# Substitutions in a nanobody designed against a bacterial DUF480 domain-containing protein

Target, a bacterial DUF480 domain-containing protein: KFAHRFCNTEFGNLQLTEQQRAIICLMLLRGPQTPGELRTRSNRLAEFNNVTEVESALNALISAEHVIKHPREPGKRESRYSHLFADPQSAI

Starting nanobody, numbered sequentially along the chain: QVQLVESGGGLVQAGGSLRLSCAASGRGFSLILMGWFRQAPGKERDIVAAIWWDGAPPYYADSVKGRFTISRDNAKNTVYLQMNSLKPEDTAVYYCNALWNDYDTGRHTYSWGQGTQVTVSS

Predicted complex (target, then binder):
């Protein structure tokens, strides 16, 4: 099975940037969000000079398997992203 | 499974202080992040302050910076929010939130507390 999913006790020692940490905090608060929404909502948690910096931080979190990008809906400008953290009430 | 228990809320006059506590209890976990969020009547829940267990600098909302201080006690798996110079605008239900490593499942899991009411009278 997936016993290796419990890697070691150092999960809390991830090398996250201030921008990545801000995104995590915001995503714990709300459901799927666009990079534009994240930038607007992050204004005092971290500085993002533009939406591209938000997308870069999101891509790093996707590579770390903390965030997933949803397919962009037809006619929408941006994709929505959500966190992959487990909700104990939905544990399976 | 981690349970979060908030305490320290109550009624206080403007200019006063309160200290909130949130203790994480359970087995087979380690904390990654704990924070305080608040929801005023008719408004969305919003971040107040957050602290990382690895020693990264805490985050503060602009509206509380300089007045509120978040701190942690690693031995007790507890986070504190010292709220000074309270204003009526700080009236809200304050929620504790934690992101933690679940060693039984191997996943990163999050939990919310039940909330504690803070009321600041003018």
């Amino acid at each position: 099975k997936f016993a290796h999913r419990f890697c070691n006790t150092e999960f809390g020692n991830l090398q996250l940037t201030e921008q990545q940490r801000a995104i995590i905090c915001l995503m714990l608060l709300r459901g799927p969000q666009t990079p534009g929404e994240l930038r607007t909502r992050s204004n005092r948690l971290a500085e993002f000079n533009n939406v591209t910096e938000v997308e870069s931080a999101l891509n790093a979190l996707i590579s770390a398997e903390h965030v997933i990008k949803h397919p962009r809906e037809p006619g929408k400008r941006e994709s929505r992203y959500s966190h992959l953290f487990a909700d104990p009430q939905s544990a399976i | 499974q981690v349970q979060l228990v908030e305490s320290g809320g109550g009624l206080v006059q403007a200019g006063g202080s309160l200290r909130l506590s949130c203790a994480a209890s359970g087995r087979g976990f380690s904390l990654i992040l704990m924070g305080w969020f608040r929801q005023a009547p008719g408004k969305e829940r919003d971040i107040v302050a957050a602290i990382w267990w690895d020693g990264a600098p805490p985050y503060y909302a602009d509206s509380v910076k300089g007045r509120f201080t978040i701190s942690r006690d690693n031995a007790k798996n507890t986070v504190y929010l010292q709220m000074n110079s309270l204003k009526p605008e700080d009236t809200a239900v304050y929620y504790c939130n934690a992101l933690w490593n679940d060693y039984d499942t191997g996943r990163h899991t999050y939990s919310w507390g039940q909330g504690t009411q803070v009321t600041v009278s003018s």

All structures and effects described here were computed, not measured by experiment.

## Candidate 1: Ile32→Met/His108→Leu

According to the prediction, Ile32→Met/His108→Leu made the nanobody better at holding the target, and this candidate became the template, the best design so far and the basis for further substitutions. In CDR3, Leu108 kept the histidine's backbone hydrogen bond with target Ala86 and its contact with Phe85, while exchanging target Phe11 for His66. Binder Asn101 also lost Phe11. A nonpolar leucine may suit the Phe85 ring, although position 32 in CDR1, which had no steady target contact, could have contributed indirectly.

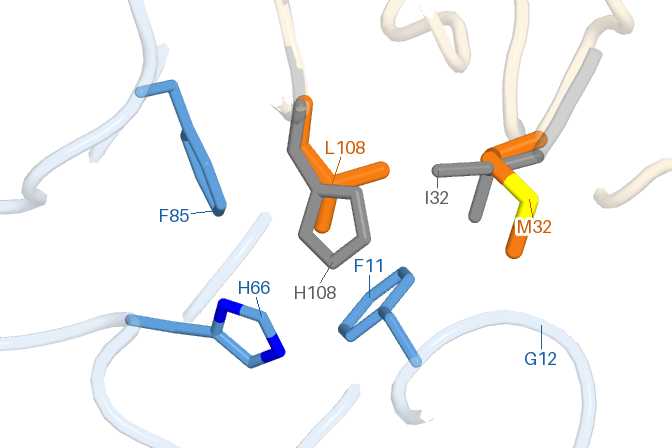
His108→Leu and Ile32→Met with target Phe11, His66 and Phe85; old side chains are gray, new ones orange and target residues blue. The close-ups each come from a single predicted structure, whose polar contacts are dashed; the text follows the consensus of the predictions, so the two can differ.

## Candidate 2: Tyr59→Gln/Tyr103→Arg

Tyr59→Gln/Tyr103→Arg was a predicted improvement and became the template. In CDR2, Tyr59 had rested against target Leu45, whereas Gln59 lay along Arg21 and hydrogen-bonded to the Glu18 backbone. In CDR3, Tyr103 had only grazed target Cys7, and Arg103 found no steady partner. The slimmer, flexible glutamine plausibly fitted this target helix better.

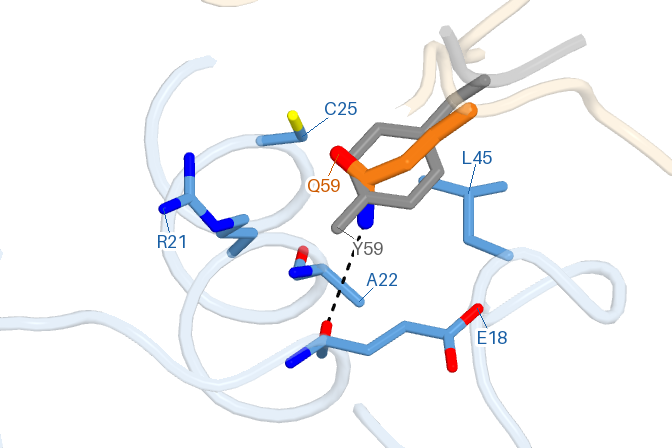
Tyr59→Gln with target Glu18, Arg21 and Leu45.

## Candidate 3: Leu33→Trp/Ala56→Ser/Gly106→Lys/Tyr110→Phe

Leu33→Trp/Ala56→Ser/Gly106→Lys/Tyr110→Phe was predicted to bind more weakly than the template and was dropped. Trp33 added target Leu28 to the existing Cys25 contact, and Ser56 hydrogen-bonded to target Arg21, which the alanine had simply touched. Position 106 stayed off the interface. Phe110 retained the tyrosine's contacts with target Leu28, His83 and Phe85 through Asp87. These contacts did not explain the decline.

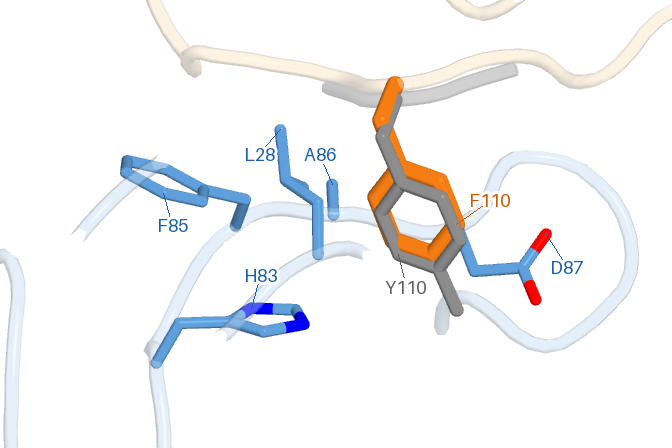
Tyr110→Phe with target Leu28, His83, Phe85 and Asp87.

## Candidate 4: Leu33→Asn/Ala50→Phe/Asp54→Ser/Leu108→Phe

Leu33→Asn/Ala50→Phe/Asp54→Ser/Leu108→Phe left the nanobody far worse at holding the target in the prediction, and the template stood. No reliable binding geometry emerged. In the template, Leu33 and, marginally, Ala50 touched target Cys25, Asp54 formed a salt bridge with target Arg21, and Leu108 met target Phe11 and Phe85. Placing a polar amide and a bulky ring near Cys25 may have disrupted nonpolar packing, but no substitution was isolated.

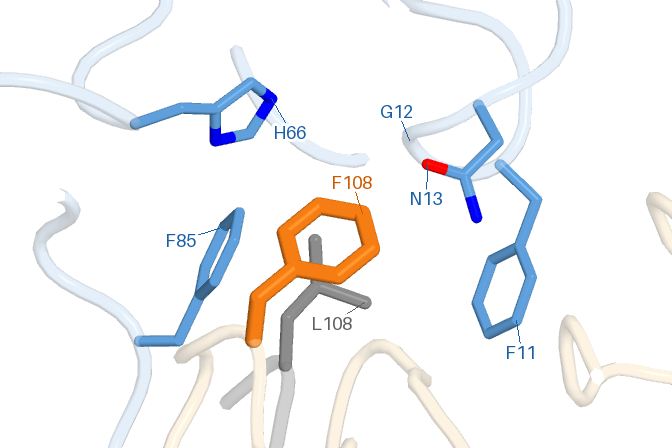
Leu108→Phe with target Phe11, His66 and Phe85.

## Candidate 5: Asp54→Pro/Asn101→His

Asp54→Pro/Asn101→His gave essentially no predicted change and was not adopted. Pro54 gave up the salt bridge with target Arg21, and His101 brushed target Thr9, where the asparagine had lacked a steady partner. Binder Gln1 and Trp52 lost target Pro88 and Leu16, respectively. The salt bridge therefore appeared dispensable, perhaps because water competes for exposed charges.

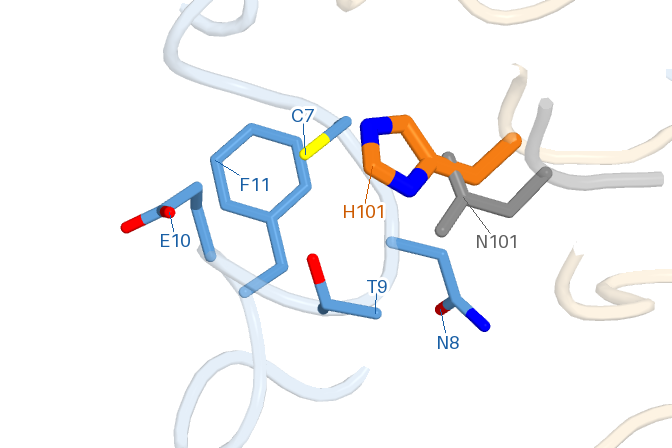
Asn101→His with target residues Cys7 through Phe11.

## Candidate 6: Asp54→Trp/Asn97→Met/Asn101→Leu/Arg107→Met

With Asp54→Trp/Asn97→Met/Asn101→Leu/Arg107→Met, computed binding was far weaker, and the template was kept. The complex could not be modelled with confidence. Four polar side chains had become hydrophobic: Asp54 had paired with target Arg21, Asn97 had grazed Leu28, Asn101 had been free, and Arg107 had touched Ala86 and hydrogen-bonded to the Leu84 backbone. Given candidate 5, loss of the salt bridge alone was an unlikely cause.

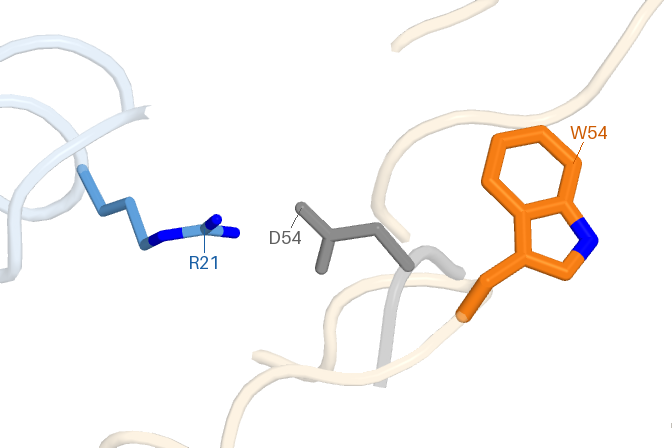
Asp54→Trp with target Arg21, the variant laid onto the template's pose.

## Candidate 7: Leu33→Met/Asp54→Pro/Gln59→Met/Arg103→Tyr

Leu33→Met/Asp54→Pro/Gln59→Met/Arg103→Tyr was predicted to hold the target better and became the template. Met59 exchanged the glutamine's hydrogen bond for broader packing against target Glu18, Arg21, Ala22 and Leu45. Pro54 met target Asn13 in place of the Arg21 salt bridge, and the restored Tyr103 reached target Phe6. Met33 left target Cys25 and only skimmed Leu28. Methionine's flexible, nonpolar chain seemed well matched to the surface between the helix and Leu45, though the gain belonged to the four substitutions together.

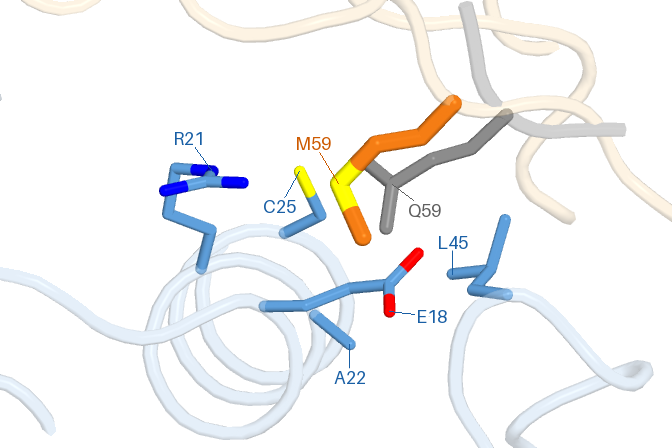
Gln59→Met with target Glu18, Arg21, Ala22 and Leu45.

## Candidate 8: Tyr103→Phe/Arg107→Ala

Tyr103→Phe/Arg107→Ala was a predicted regression and was set aside. Phe103 lost target Phe6, and the short Ala107 kept only a faint contact with target Ala86. A new salt bridge between binder Asp46 and target Arg30 evidently did not offset the thinner CDR3 packing.

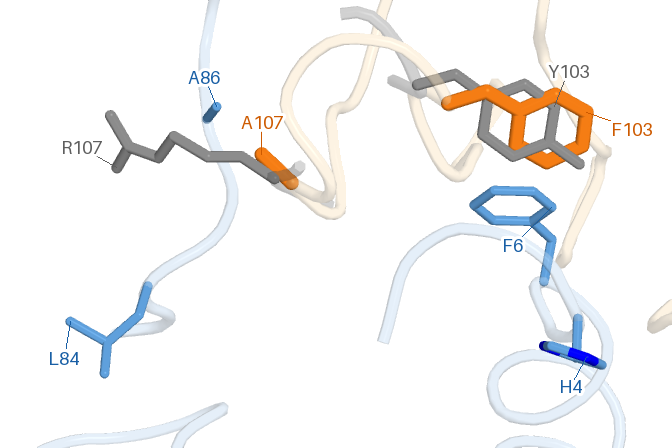
Tyr103→Phe and Arg107→Ala with target Phe6 and Ala86.

## Candidate 9: Leu31→Val/Tyr110→Lys

Leu31→Val/Tyr110→Lys was expected to bind far more weakly and was discarded. Position 31 had no steady target contact in either form. Lys110 replaced the tyrosine's hydrogen bond to target Asp87 with a salt bridge but lost packing against Phe85, Ala86 and Asp87. The nanobody shifted, and its Asp62, Tyr103 and Trp112 lost target Asn43, Phe6 and Leu29, respectively. A charge pair was apparently a poor substitute for the ring's broad surface.

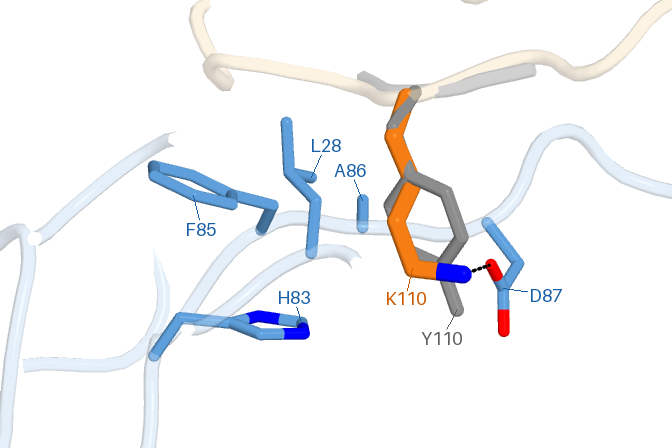
Tyr110→Lys with target Leu28, His83, Phe85 and Asp87.

## Candidate 10: Leu108→His/Tyr110→Trp

By the prediction, Leu108→His/Tyr110→Trp held the target far less well, leaving the template in place. His108 kept the leucine's contacts. Trp110 retained most of the tyrosine's packing but hydrogen-bonded to the target Ala86 backbone instead of Asp87, and binder Asp62 lost its backbone bond with target Asn43. These modest changes did not fully explain so large a drop, although reversing the leucine substitution of candidate 1 may have contributed.

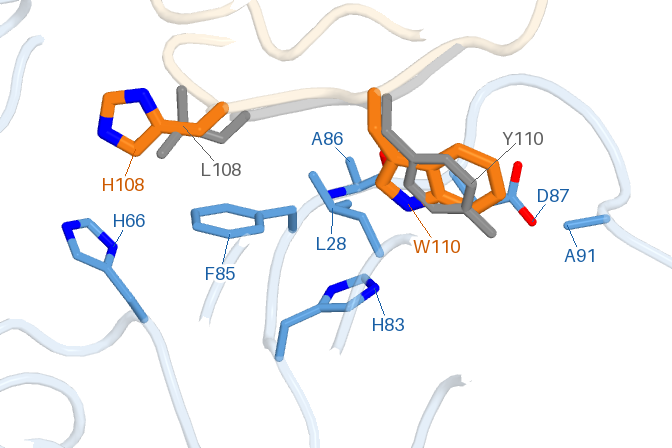
Tyr110→Trp and Leu108→His with target Leu28, Phe85, Ala86 and Asp87.

## Candidate 11: Pro54→Asp/Met59→Tyr

Pro54→Asp/Met59→Tyr, a return to two starting residues, was a large predicted regression and was not retained. Asp54 left target Asn13 and regained the Arg21 salt bridge. Tyr59 abandoned target Glu18, Arg21 and Ala22, lying against Arg44 and Leu45 and bonding to the Arg44 backbone. The binder's Asp62 and Tyr103 also lost target Asn43 and Phe6. Because exchanging aspartate for proline had been about neutral in candidate 5, the tyrosine was the likelier cause.

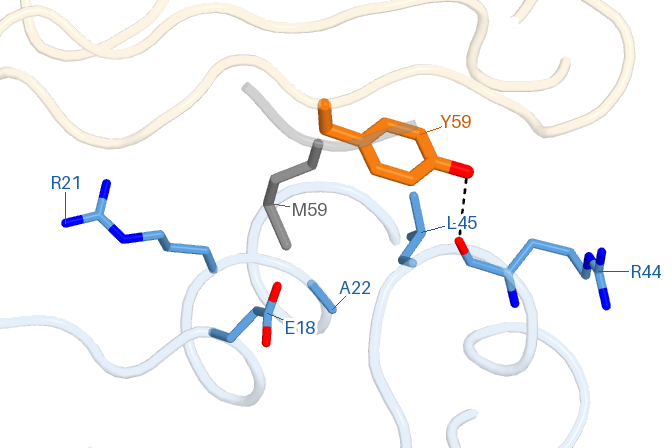
Met59→Tyr with target Glu18, Arg21, Ala22, Arg44 and Leu45.

## Candidate 12: Leu31→Gly/Ala56→Gly/Met59→Tyr/Thr109→Ser

Leu31→Gly/Ala56→Gly/Met59→Tyr/Thr109→Ser bound far more weakly in the model and was dropped. Tyr59 again left the helix for target Arg44 and Leu45, and Gly56 lost target Arg21. Ser109 preserved contact with target Ala86 and Pro88, while position 31 remained uninvolved. The nanobody moved, gaining contacts with target Leu16, Arg21 and Arg30 but losing others with Asn43, Ala86 and Asp87. Reduced packing along the helix and added glycine flexibility were both plausible causes.

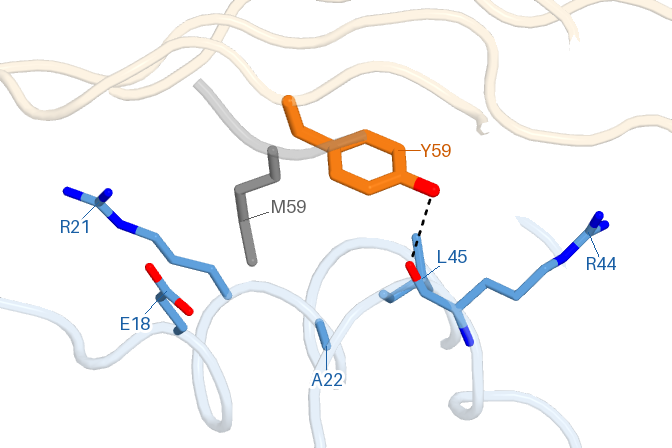
Met59→Tyr with target Arg21, Ala22, Arg44 and Leu45.

## Candidate 13: Leu108→Ile/Tyr110→Arg

Leu108→Ile/Tyr110→Arg was predicted to worsen the hold on the target, so the template remained. Ile108 kept the leucine's contacts and added target Asn8. Arg110 formed a salt bridge with target Asp87 and, unlike lysine, stayed against Phe85, but it lost packing against Ala86 and Asp87. Binder Leu99 gained target Leu28, while the same contacts with Asn43, Phe6 and Leu29 vanished as in candidate 9. The flat guanidinium group may have partly imitated the ring, consistent with the smaller decline.

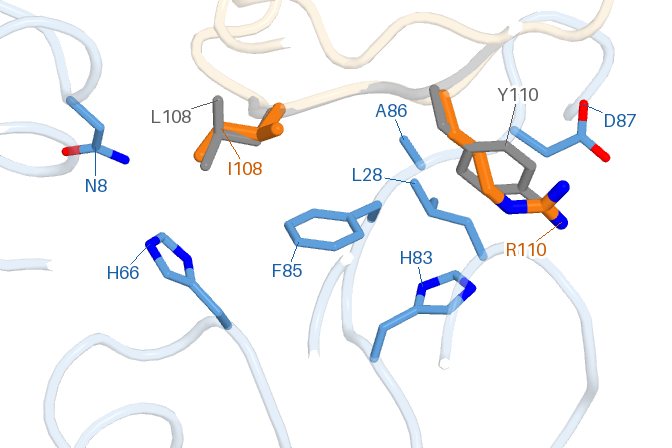
Tyr110→Arg and Leu108→Ile with target Asn8, Leu28, Phe85 and Asp87.

## Candidate 14: Leu99→Phe/Gly106→Pro/Leu108→Ser/Thr109→Ser

Leu99→Phe/Gly106→Pro/Leu108→Ser/Thr109→Ser was a large computed regression and was discarded. No dependable complex was obtained. In the template, Leu99 and Leu108 both lay against target Phe85, Thr109 met target Ala86 and Pro88, and Gly106 had no steady partner. Enlarging one leucine and shortening the other may have spoiled the fit around Phe85, and proline could have distorted CDR3.

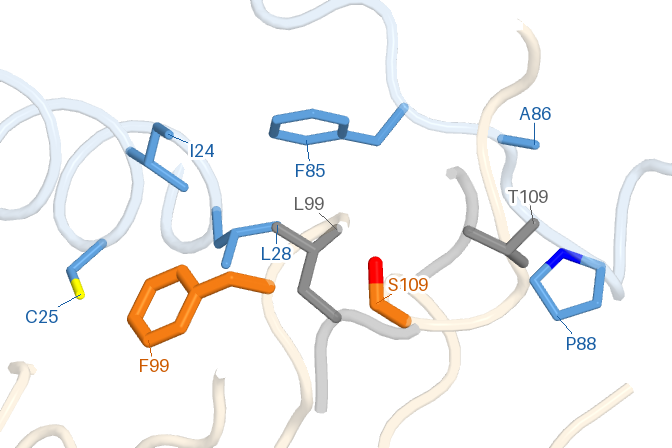
Leu99→Phe and Thr109→Ser with target Phe85, Ala86 and Pro88, the variant laid onto the template's pose.

## Candidate 15: Ser30→Gly/Pro57→Leu/Asp102→Glu/Leu108→Tyr

Ser30→Gly/Pro57→Leu/Asp102→Glu/Leu108→Tyr had weaker predicted binding and was not carried forward. Tyr108 preserved the leucine's contacts and added target His66, and position 30 stayed clear of the target. Leu57 and Glu102 lost light contacts with target Arg21 and Phe6, respectively. Binder Ala56, Asp62 and Tyr103 also disengaged from target Arg21, Asn43 and Phe6, suggesting that scattered losses outweighed the local gain.

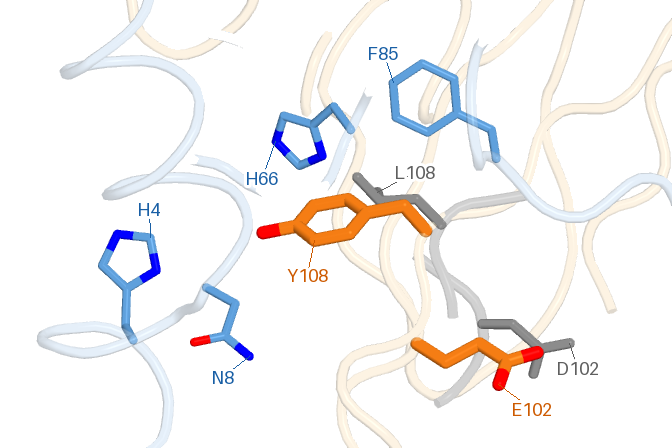
Leu108→Tyr and Asp102→Glu with target His4, Asn8, His66 and Phe85.

## Candidate 16: Trp52→Phe/Met59→Tyr/Asn101→Ser/Thr109→Tyr

According to the prediction, Trp52→Phe/Met59→Tyr/Asn101→Ser/Thr109→Tyr held the target less well, and it was not adopted. The nanobody docked differently. Phe52 kept target Cys25 but exchanged Arg21 and Ile24 for Leu29 and Leu45, while Tyr59 moved to target Leu29 and Arg30. Ser101 lost target Phe6 and a hydrogen bond to Thr9, only grazing Phe11 and Leu14. Tyr109 left target Ala86 and Pro88 and just reached Phe85. Changing both Trp52 and Met59 may have released CDR2 from the helix.

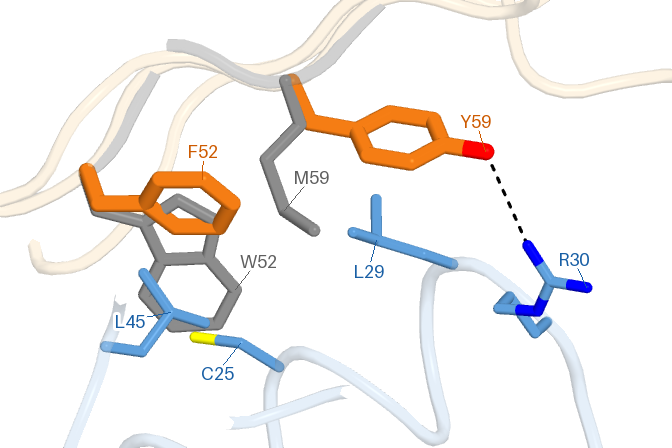
Trp52→Phe and Met59→Tyr with target Cys25, Leu29, Arg30 and Leu45, the template laid onto the new pose.

## Final design and target preferences

Candidate 7 was the best overall, with a confidently modelled interface and far better predicted binding than the start. Its net substitutions were Ile32→Met/Leu33→Met/Asp54→Pro/Tyr59→Met/His108→Leu.

Final sequence: QVQLVESGGGLVQAGGSLRLSCAASGRGFSLMMMGWFRQAPGKERDIVAAIWWPGAPPMYADSVKGRFTISRDNAKNTVYLQMNSLKPEDTAVYYCNALWNDYDTGRLTYSWGQGTQVTVSS

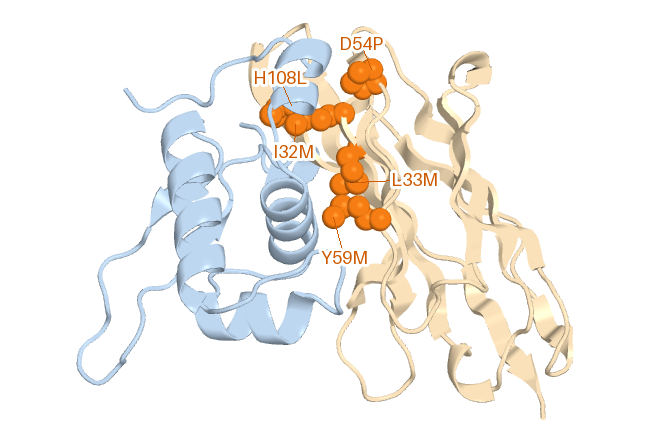
The final complex, with the target pale blue, the nanobody pale orange and side chains differing from the start as orange spheres.

The predictions favored shape-matched, largely nonpolar packing, although no substitution was tested alone. Against the target helix from Glu18 to Cys25, they favored the large Trp52 ring, a small Ala56 and a flexible Met59, with proline accepted at position 54. Around target Phe85 and Ala86, they favored leucines at 99 and 108, Arg107, Thr109 and especially Tyr110, which combined broad packing with a hydrogen bond to Asp87. The backbones of binder residues 108 and 110 bonded to Ala86, while Asn101 and Tyr103 covered target Phe6.

The unsubstituted framework completed the modelled interface. Its Phe37, Arg45 and Trp112 surrounded target Leu29, its Ile47 met Cys25 and Leu45, and its Glu44 paired with Arg30.

The predictions argued against returning tyrosine to position 59, replacing Tyr110 or Leu108, and trading packing for salt bridges with target Arg21 or Asp87.